Optimising a small helical binder against SitA, one variant at a time

The target is the manganese ABC transporter substrate-binding protein SitA, from bacteria.

Target sequence: MLLASALALLAATPASAQEKFRVITTFTVIADMAQNVAGDAADVSSITKPGAEIHDYQPTPGDIKRAQGAQLILSNGLNLERWFARFYQHLKGVPEVVVSEGIQPMGISAGPYSGKPNPHAWMSADNALIYVDNIRDALVKYDPPHADTYRRNAEAYKEKIRQTMAPLAGQTGAAAGG

Starting binder, a 78-residue minibinder: QGNPGPSEEERQKIIEDARALGNPELERLVTKMLNVRAGDYEEEDKVFGQLMALFKKHPEFKDFADAFFDALMAAAAR

Computed backbone of the complex, before any changes:
Amino acid sequence: MLLASALALLAATPASAQEKFRVITTFTVIADMAQNVAGDAADVSSITKPGAEIHDYQPTPGDIKRAQGAQLILSNGLNLERWFARFYQHLKGVPEVVVSEGIQPMGISAGPYSGKPNPHAWMSADNALIYVDNIRDALVKYDPPHADTYRRNAEAYKEKIRQTMAPLAGQTGAAAGG
Amino acid sequence: QGNPGPSEEERQKIIEDARALGNPELERLVTKMLNVRAGDYEEEDKVFGQLMALFKKHPEFKDFADAFFDALMAAAAR
Repeated sequence: MLLASALALLAATPASAQEKFRVITTFTVIADMAQNVAGDAADVSSITKPGAEIHDYQPTPGDIKRAQGAQLILSNGLNLERWFARFYQHLKGVPEVVVSEGIQPMGISAGPYSGKPNPHAWMSADNALIYVDNIRDALVKYDPPHADTYRRNAEAYKEKIRQTMAPLAGQTGAAAGG
Repeated sequence: QGNPGPSEEERQKIIEDARALGNPELERLVTKMLNVRAGDYEEEDKVFGQLMALFKKHPEFKDFADAFFDALMAAAAR
């Protein structure tokens, strides 16, 4: 009981650490990816809700409050979230990481994105792997005590992506099941 | 950390600016939004949706809408 008590005390010691590292993302697809990398080490939420208009969303005061309470913001960029630059100017001391950094351009033969990076870049398996790496690196940078967890989870998640997405190119970026 | 919203001085100016536009529904919804209790996100979302619908019908209110939303966001960030 003494050794088990010492171990139980260590398990109970992080009462202040029960407040997990808090991450907010600009929309639900990034939140789902980030939660897979974070596992139990961080709480991940989204500014916009499922089905919300992502391009021209008008943030609420509640959205500001939730983002101000976060320790890291993850955004897509590529002009997807047109509202985010103005929104972010109101925040203080919350770092932002654009998780599409380094994606490979995708050719678009017609439509409004012809000759431009597709703003829904996560829908390509190769680009999704880049998103996961950027999410991992952001979590490692801003929550170093859990870096090994984030690295292991990212590798596991990338393997799932390789196994399930490579033959299904062109699938929509709708929120994945669980 | 509750969000106390815009200061009383800011609230008064916002309401006066809304009133000056001459649309009673605008003044009513702006006042209602300013009175939402801190943390009542369900009521906040409801009133916010009503304001967005009104502003869509009235593009002439754009400058007021921009200033109003900026004031709400700035107050929430404090």

Every structure here is a computed model, and whether each change helps or hurts binding is likewise a computational prediction that no measurement has confirmed.

On the matter of Asn3→Asp plus Glu44→Phe, made on the starting binder, binding is predicted to suffer badly. Asn3, in a loop of the binder, rests against target Lys65. Glu44, in helix 3, hydrogen-bonds to target Thr60 and to the backbone of Gly62, and also touches Pro61. The model does not place either new side chain reliably, so there are no new contacts to compare. A likely factor is that Phe cannot replace the hydrogen bonds of Glu44's carboxylate, but the two mutations are not separated. The starting binder remains the current lead.

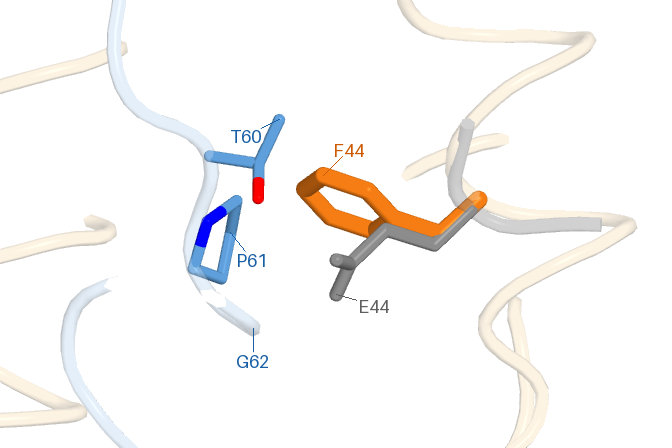
Close-up of Glu44→Phe laid onto the earlier design's pose, with the old side chain in gray, the new one in orange and target residues Thr60, Pro61 and Gly62 in blue. Dashes in these pictures mark polar contacts in a single prediction; a bond that most other predictions lack is treated as absent in the text.

Glu44→Leu plus Ala77→Met weakens binding by a wide margin, according to the prediction. Glu44 starts with the same polar contacts to Thr60 and Gly62, while Ala77, in helix 4 of the binder, sits against target His90. Neither replacement gets a dependable position in the model. Leu, like Phe, lacks the polar group that Glu44 uses, which may account for part of the loss. How much Met77 contributes can't be told from this pair. The starting binder stays in the lead.

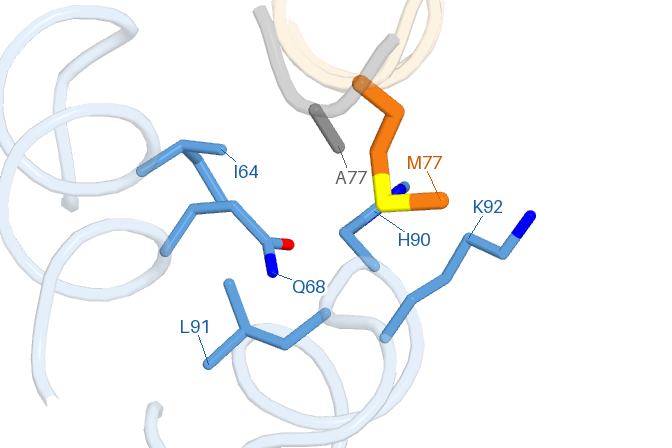
Close-up of Ala77→Met, with target residues Ile64, Gln68, His90, Leu91 and Lys92 drawn.

The variant carrying Tyr41→Trp, Phe48→Leu and Ala74→Phe is predicted to bind the target far less tightly than the current lead. In helix 3 of the binder, Tyr41 lies on target Gly62, and Phe48 covers a run of target residues from Gln58 to Pro61. Ala74, in helix 4, only grazes His90. The model is unsure of all three new side chains. The two added aromatic groups are bulky and may be hard to fit, but that is an inference about the set, not a verdict on any one mutation. The lead does not change.

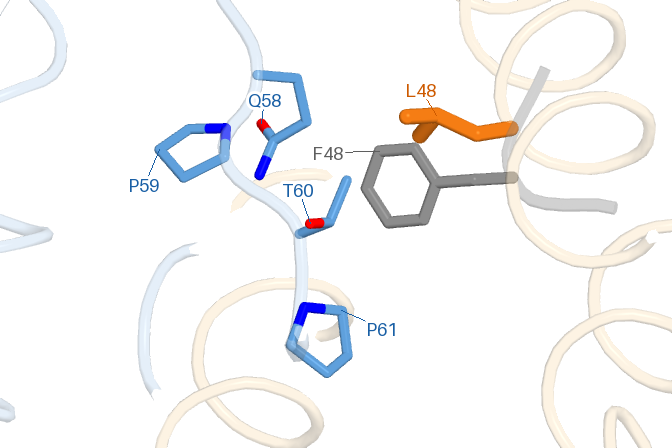
Close-up of Phe48→Leu, with target residues Gln58, Pro59, Thr60 and Pro61 drawn.

Consider Met33→Phe plus Glu44→Gln plus Asp45→Gln, which is predicted to worsen binding, though less drastically than a collapse. Met33, in helix 2 of the binder, touches target Pro61. Glu44 holds Thr60 and Gly62, and Asp45, also in helix 3, forms a salt bridge with target Lys49. None of the new side chains is placed with confidence. Both Gln mutations remove a negative charge, and Gln45 cannot form the salt bridge to Lys49, so lost charge is a reasonable suspect. The starting binder is kept.

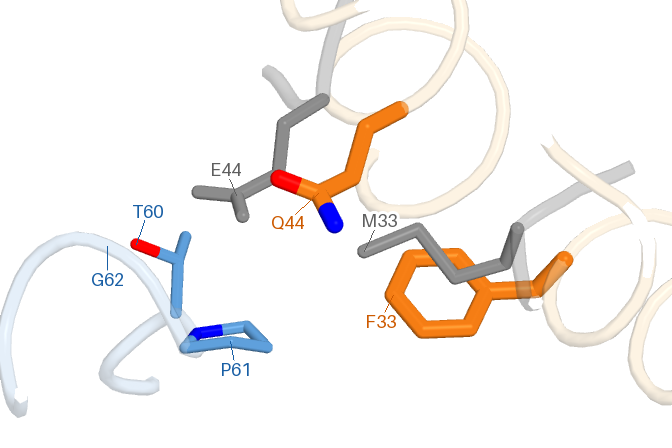
Close-up of Glu44→Gln and Met33→Phe, with target residues Thr60, Pro61 and Gly62 drawn.

In silico, Met73→Phe plus Ala76→Thr should lower affinity for the target sharply. Both positions are in helix 4 of the binder. Met73 reaches target Pro59, Ile64 and His90, and the small Ala76 sits against Pro61 and Ile64. The model gives no trustworthy placement for Phe73 or Thr76. Both replacements are larger than what they replace, and Phe is also more rigid than Met, so crowding is a plausible cause. The data do not say which of the two matters more. The current lead is still the starting binder.

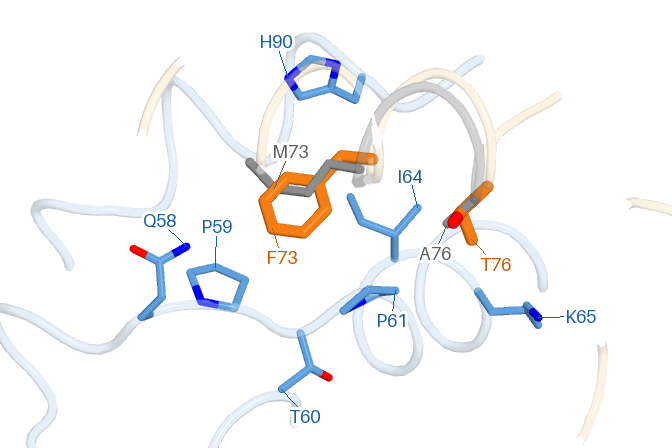
Close-up of Met73→Phe and Ala76→Thr, with target residues Gln58, Pro59, Thr60, Pro61, Ile64, Lys65 and His90 drawn.

On the matter of Tyr41→Asp, binding is predicted to improve. Tyr41's contact with target Gly62 disappears, and Asp41 makes no lasting contact of its own. The changes show up at its neighbours: Glu44 now forms a salt bridge with target Lys65, and Met73 adds contacts with Thr60 and Pro61. An acid here also puts negative charge near the basic residues Lys65 and Arg66, which may help at a distance. As a single mutation, it earns the credit itself. This variant becomes the current lead.

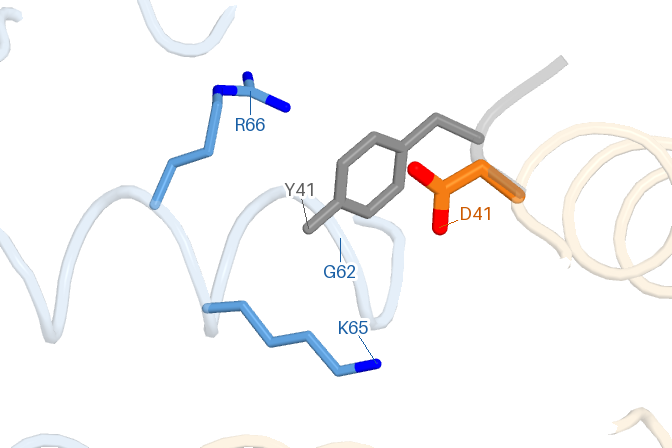
Close-up of Tyr41→Asp, with target residues Gly62, Lys65 and Arg66 drawn.

Asp66→His plus Ala76→Thr weakens binding severely, by prediction. In the current lead, Asp66, in helix 4 of the binder, forms a salt bridge with target Arg86, and its backbone also hydrogen-bonds to that residue. His66 still touches Arg86 and keeps a hydrogen bond, but the salt bridge is gone. Thr76 stays near Ile64 and Lys65 but loses Ala76's contact with Pro61. Losing an acid opposite an arginine is a likely cost, although Thr76 may share the blame. The Asp41 variant remains the lead.

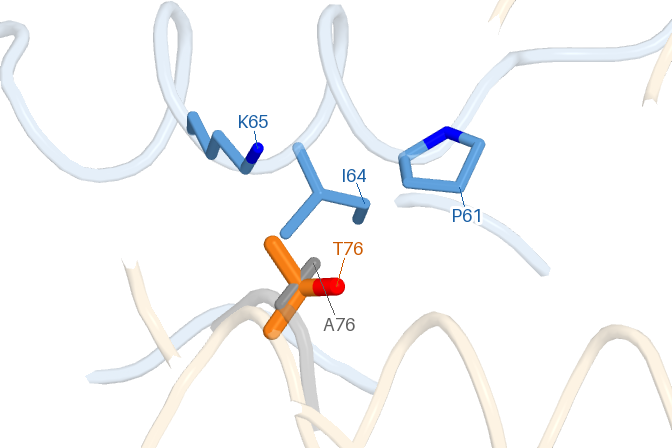
Close-up of Ala76→Thr, with target residues Pro61, Ile64 and Lys65 drawn.

The variant with Asp70→Ala, Met73→Ala and Ala76→Ser is predicted to bind far less tightly than the current lead. All three positions are in helix 4. Asp70 forms a salt bridge with target Arg86 and touches His90, Met73 spans Thr60, Pro61, Ile64 and His90, and Ala76 sits on Pro61, Ile64 and Lys65. The new side chains have no reliable positions. Ala70 has no charge to offer Arg86 and Ala73 has much less surface than Met, so the set probably gives up both a charge pair and nonpolar contact. The lead stands.

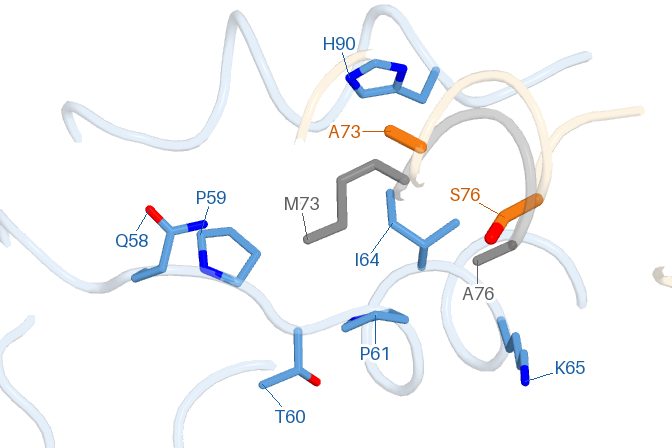
Close-up of Met73→Ala and Ala76→Ser laid onto the earlier design's pose, with target residues Gln58, Pro59, Thr60, Pro61, Ile64, Lys65 and His90 drawn.

Consider Phe48→Asp, which is predicted to worsen binding greatly. Phe48 in the current lead lies across target Gln58, Pro59, Thr60 and Pro61. The model cannot settle Asp48 with any confidence. Here the mutation stands alone, so the loss belongs to it. The probable reason is that a small charged group is a poor substitute for a large nonpolar one next to two prolines. An acid can suit position 41 and still fail at position 48 of the same helix. The lead is unchanged.

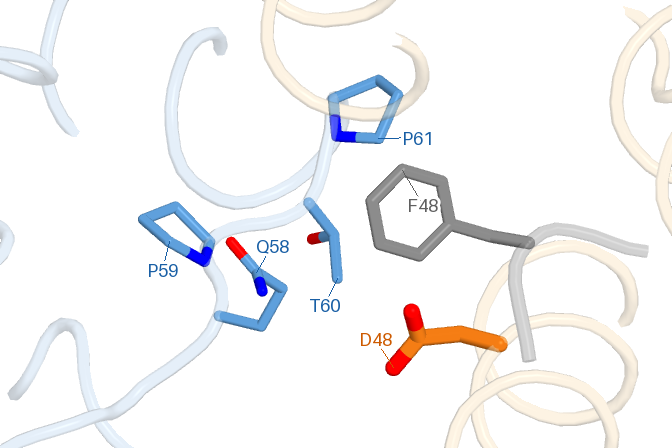
Close-up of Phe48→Asp, with target residues Gln58, Pro59, Thr60 and Pro61 drawn.

In silico, Met33→Trp should lower affinity for the target. Met33 has only a marginal contact with target Pro61 in the current lead, and Trp33 has no stable contact at all. Elsewhere the exchange is mixed: Phe69 gains Arg86 and Leu72 gains Pro61, while Phe48 loses Gln58 and Ala77 loses His90. The bulk of Trp may shift the binder slightly, but the contacts alone do not fully explain the result. The Asp41 variant is kept.

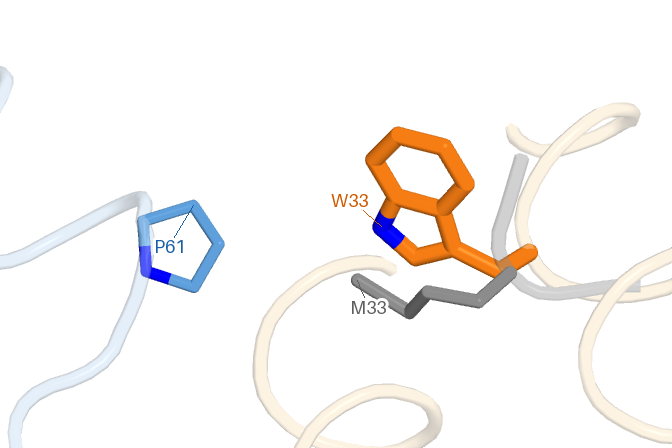
Close-up of Met33→Trp, with target residue Pro61 drawn.

On the matter of Phe48→Met plus Met52→Lys, binding is predicted to improve by a large margin. Met48 keeps contact with target Gln58 and Thr60 but gives up the two prolines. At position 52, also in helix 3, Met's contact with Gln58 is replaced by Lys lying close to Asp56 and Tyr57. Asp41 now forms a salt bridge with target Arg66, and Glu44 trades its Lys65 salt bridge for contact and a hydrogen bond with Thr60. Met73 loses Thr60 and Pro61. A basic Lys near acidic Asp56 is a sensible match, but the pair cannot be split. Both mutations carry forward in the new lead.

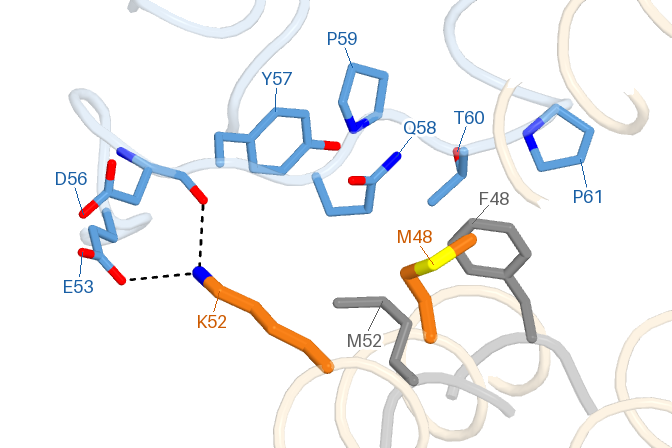
Close-up of Phe48→Met and Met52→Lys, with target residues Glu53, Asp56, Tyr57, Gln58, Pro59, Thr60 and Pro61 drawn.

Met73→Leu has essentially no effect on predicted binding. Met73 touches target Pro59, Ile64, Phe87 and His90 in the current lead. Leu73 keeps Pro59, Ile64 and His90, drops Phe87, and picks up Thr60 and Pro61. Leu and Met are both nonpolar and similar in size, which fits the near tie. With no predicted gain, Met73 stays.

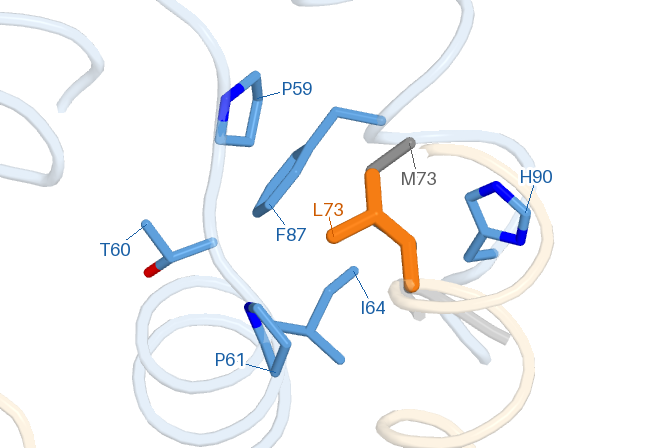
Close-up of Met73→Leu, with target residues Pro59, Thr60, Pro61, Ile64, Phe87 and His90 drawn.

The variant with Asp45→His, Ala74→Val and Ala77→Ile is predicted to bind the target more tightly than the current lead. His45 gives up the salt bridge with target Lys49 but hydrogen-bonds to Tyr57 and touches Thr60. Val74 still only brushes His90. Ile77 makes the broadest change, going from His90 alone to Ile64, Lys65, Gln68, His90 and Leu91. Lys52 also settles against Asp56, Asp70 gains a hydrogen bond to His90 and Met73 regains Thr60, while Ala76 loses Ile64. The larger nonpolar surface of Ile77 is a likely contributor, though the three mutations were not tested apart. All three enter the new lead.

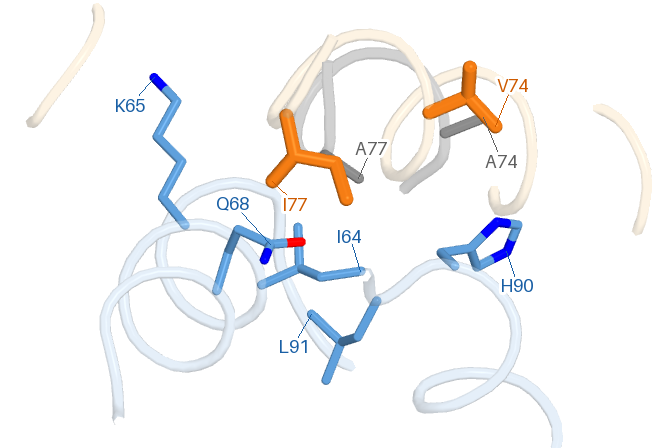
Close-up of Ala77→Ile and Ala74→Val, with target residues Ile64, Lys65, Gln68, His90 and Leu91 drawn.

Consider Met33→Lys plus Met48→Gln plus Asp70→His, which is predicted to worsen binding heavily. In the current lead, Met33 touches target Pro61, Met48 touches Gln58 and Thr60, and Asp70 pairs with Arg86 and hydrogen-bonds to His90. The model places none of the replacements dependably. Two nonpolar side chains become polar or charged, and the acid facing Arg86 is lost; any of these could hurt, and the set does not say which dominates. The lead is retained.

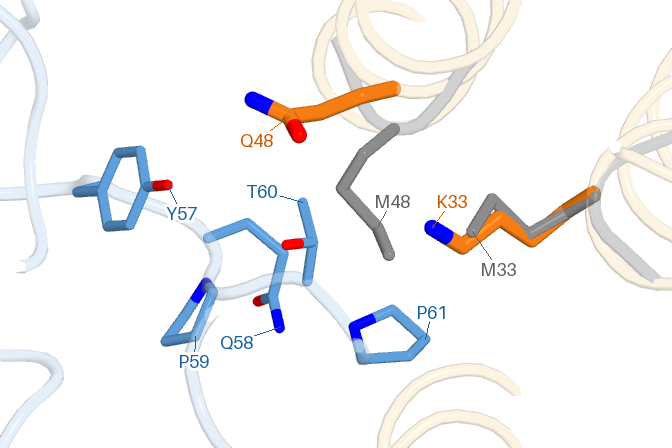
Close-up of Met48→Gln and Met33→Lys laid onto the earlier design's pose, with target residues Tyr57, Gln58, Pro59, Thr60 and Pro61 drawn.

In silico, Lys52→Arg plus Asp70→Gln should lower affinity for the target by a large amount. Arg52 looks good on paper: it keeps the hydrogen bond to the backbone of target Asp56, adds a salt bridge with that residue, and touches Gln58. Gln70, however, loses both the salt bridge with Arg86 and the hydrogen bond to His90, leaving a faint contact with His90. Ile77 also loses Leu91. The lost charge pair at position 70 is the likelier cause, but Arg52 is not cleared by this test. The lead does not move.

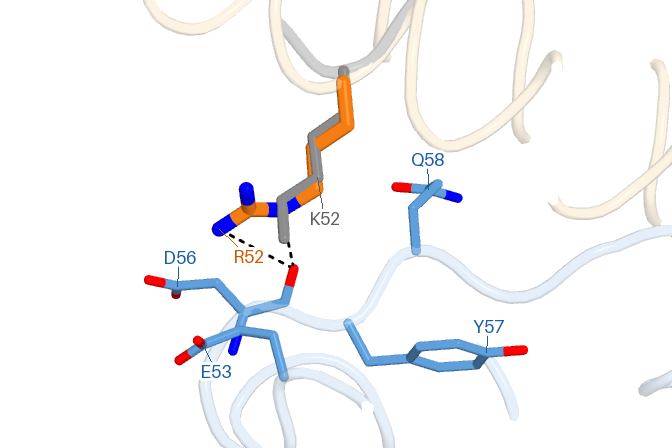
Close-up of Lys52→Arg, with target residues Glu53, Asp56, Tyr57 and Gln58 drawn.

The best design overall is therefore the one with Tyr41→Asp, Asp45→His, Phe48→Met, Met52→Lys, Ala74→Val and Ala77→Ile, predicted to bind far better than the starting binder.

Final binder sequence: QGNPGPSEEERQKIIEDARALGNPELERLVTKMLNVRAGDDEEEHKVMGQLKALFKKHPEFKDFADAFFDALMVAAIR

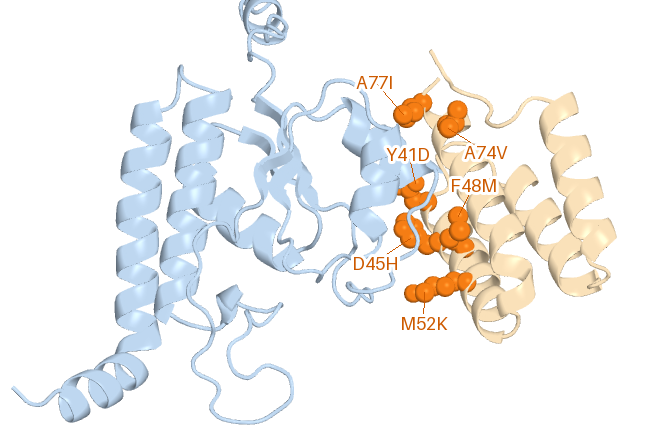
The whole final complex, with the target in pale blue, the binder in pale orange and the side chains that differ from the start as orange spheres.

So what does this target seem to want? The predictions favor acids facing its basic residues. Asp41 is the clearest case, helpful on its own and later paired with Arg66. Asp66 and Asp70 both face Arg86, and every variant that replaces either one does much worse, though always alongside other mutations. Glu44 is best kept for its polar contacts with Thr60 and Gly62: Phe, Leu and Gln all appear in losing sets. Near Asp56, a basic Lys52 fits the final model.

The stretch from Gln58 to Ile64 favors flexible nonpolar side chains. Met48 sits in the best design, while Asp48 alone is strongly unfavorable. Met73 and Leu73 come out about equal, while Phe73 and Ala73 appear only in failed sets. Position 33 favors keeping Met, since Trp alone is worse. Position 76 seems to prefer the small Ala, with Thr and Ser both in losing combinations. Position 77 has room for Ile in the final design, whereas Met77 was tried only beside a doubtful change at Glu44. His45 is part of a winning set, so its own value remains open. What to avoid, on these predictions, is removing the acids near Arg86, placing an acid at position 48, or putting Trp at position 33.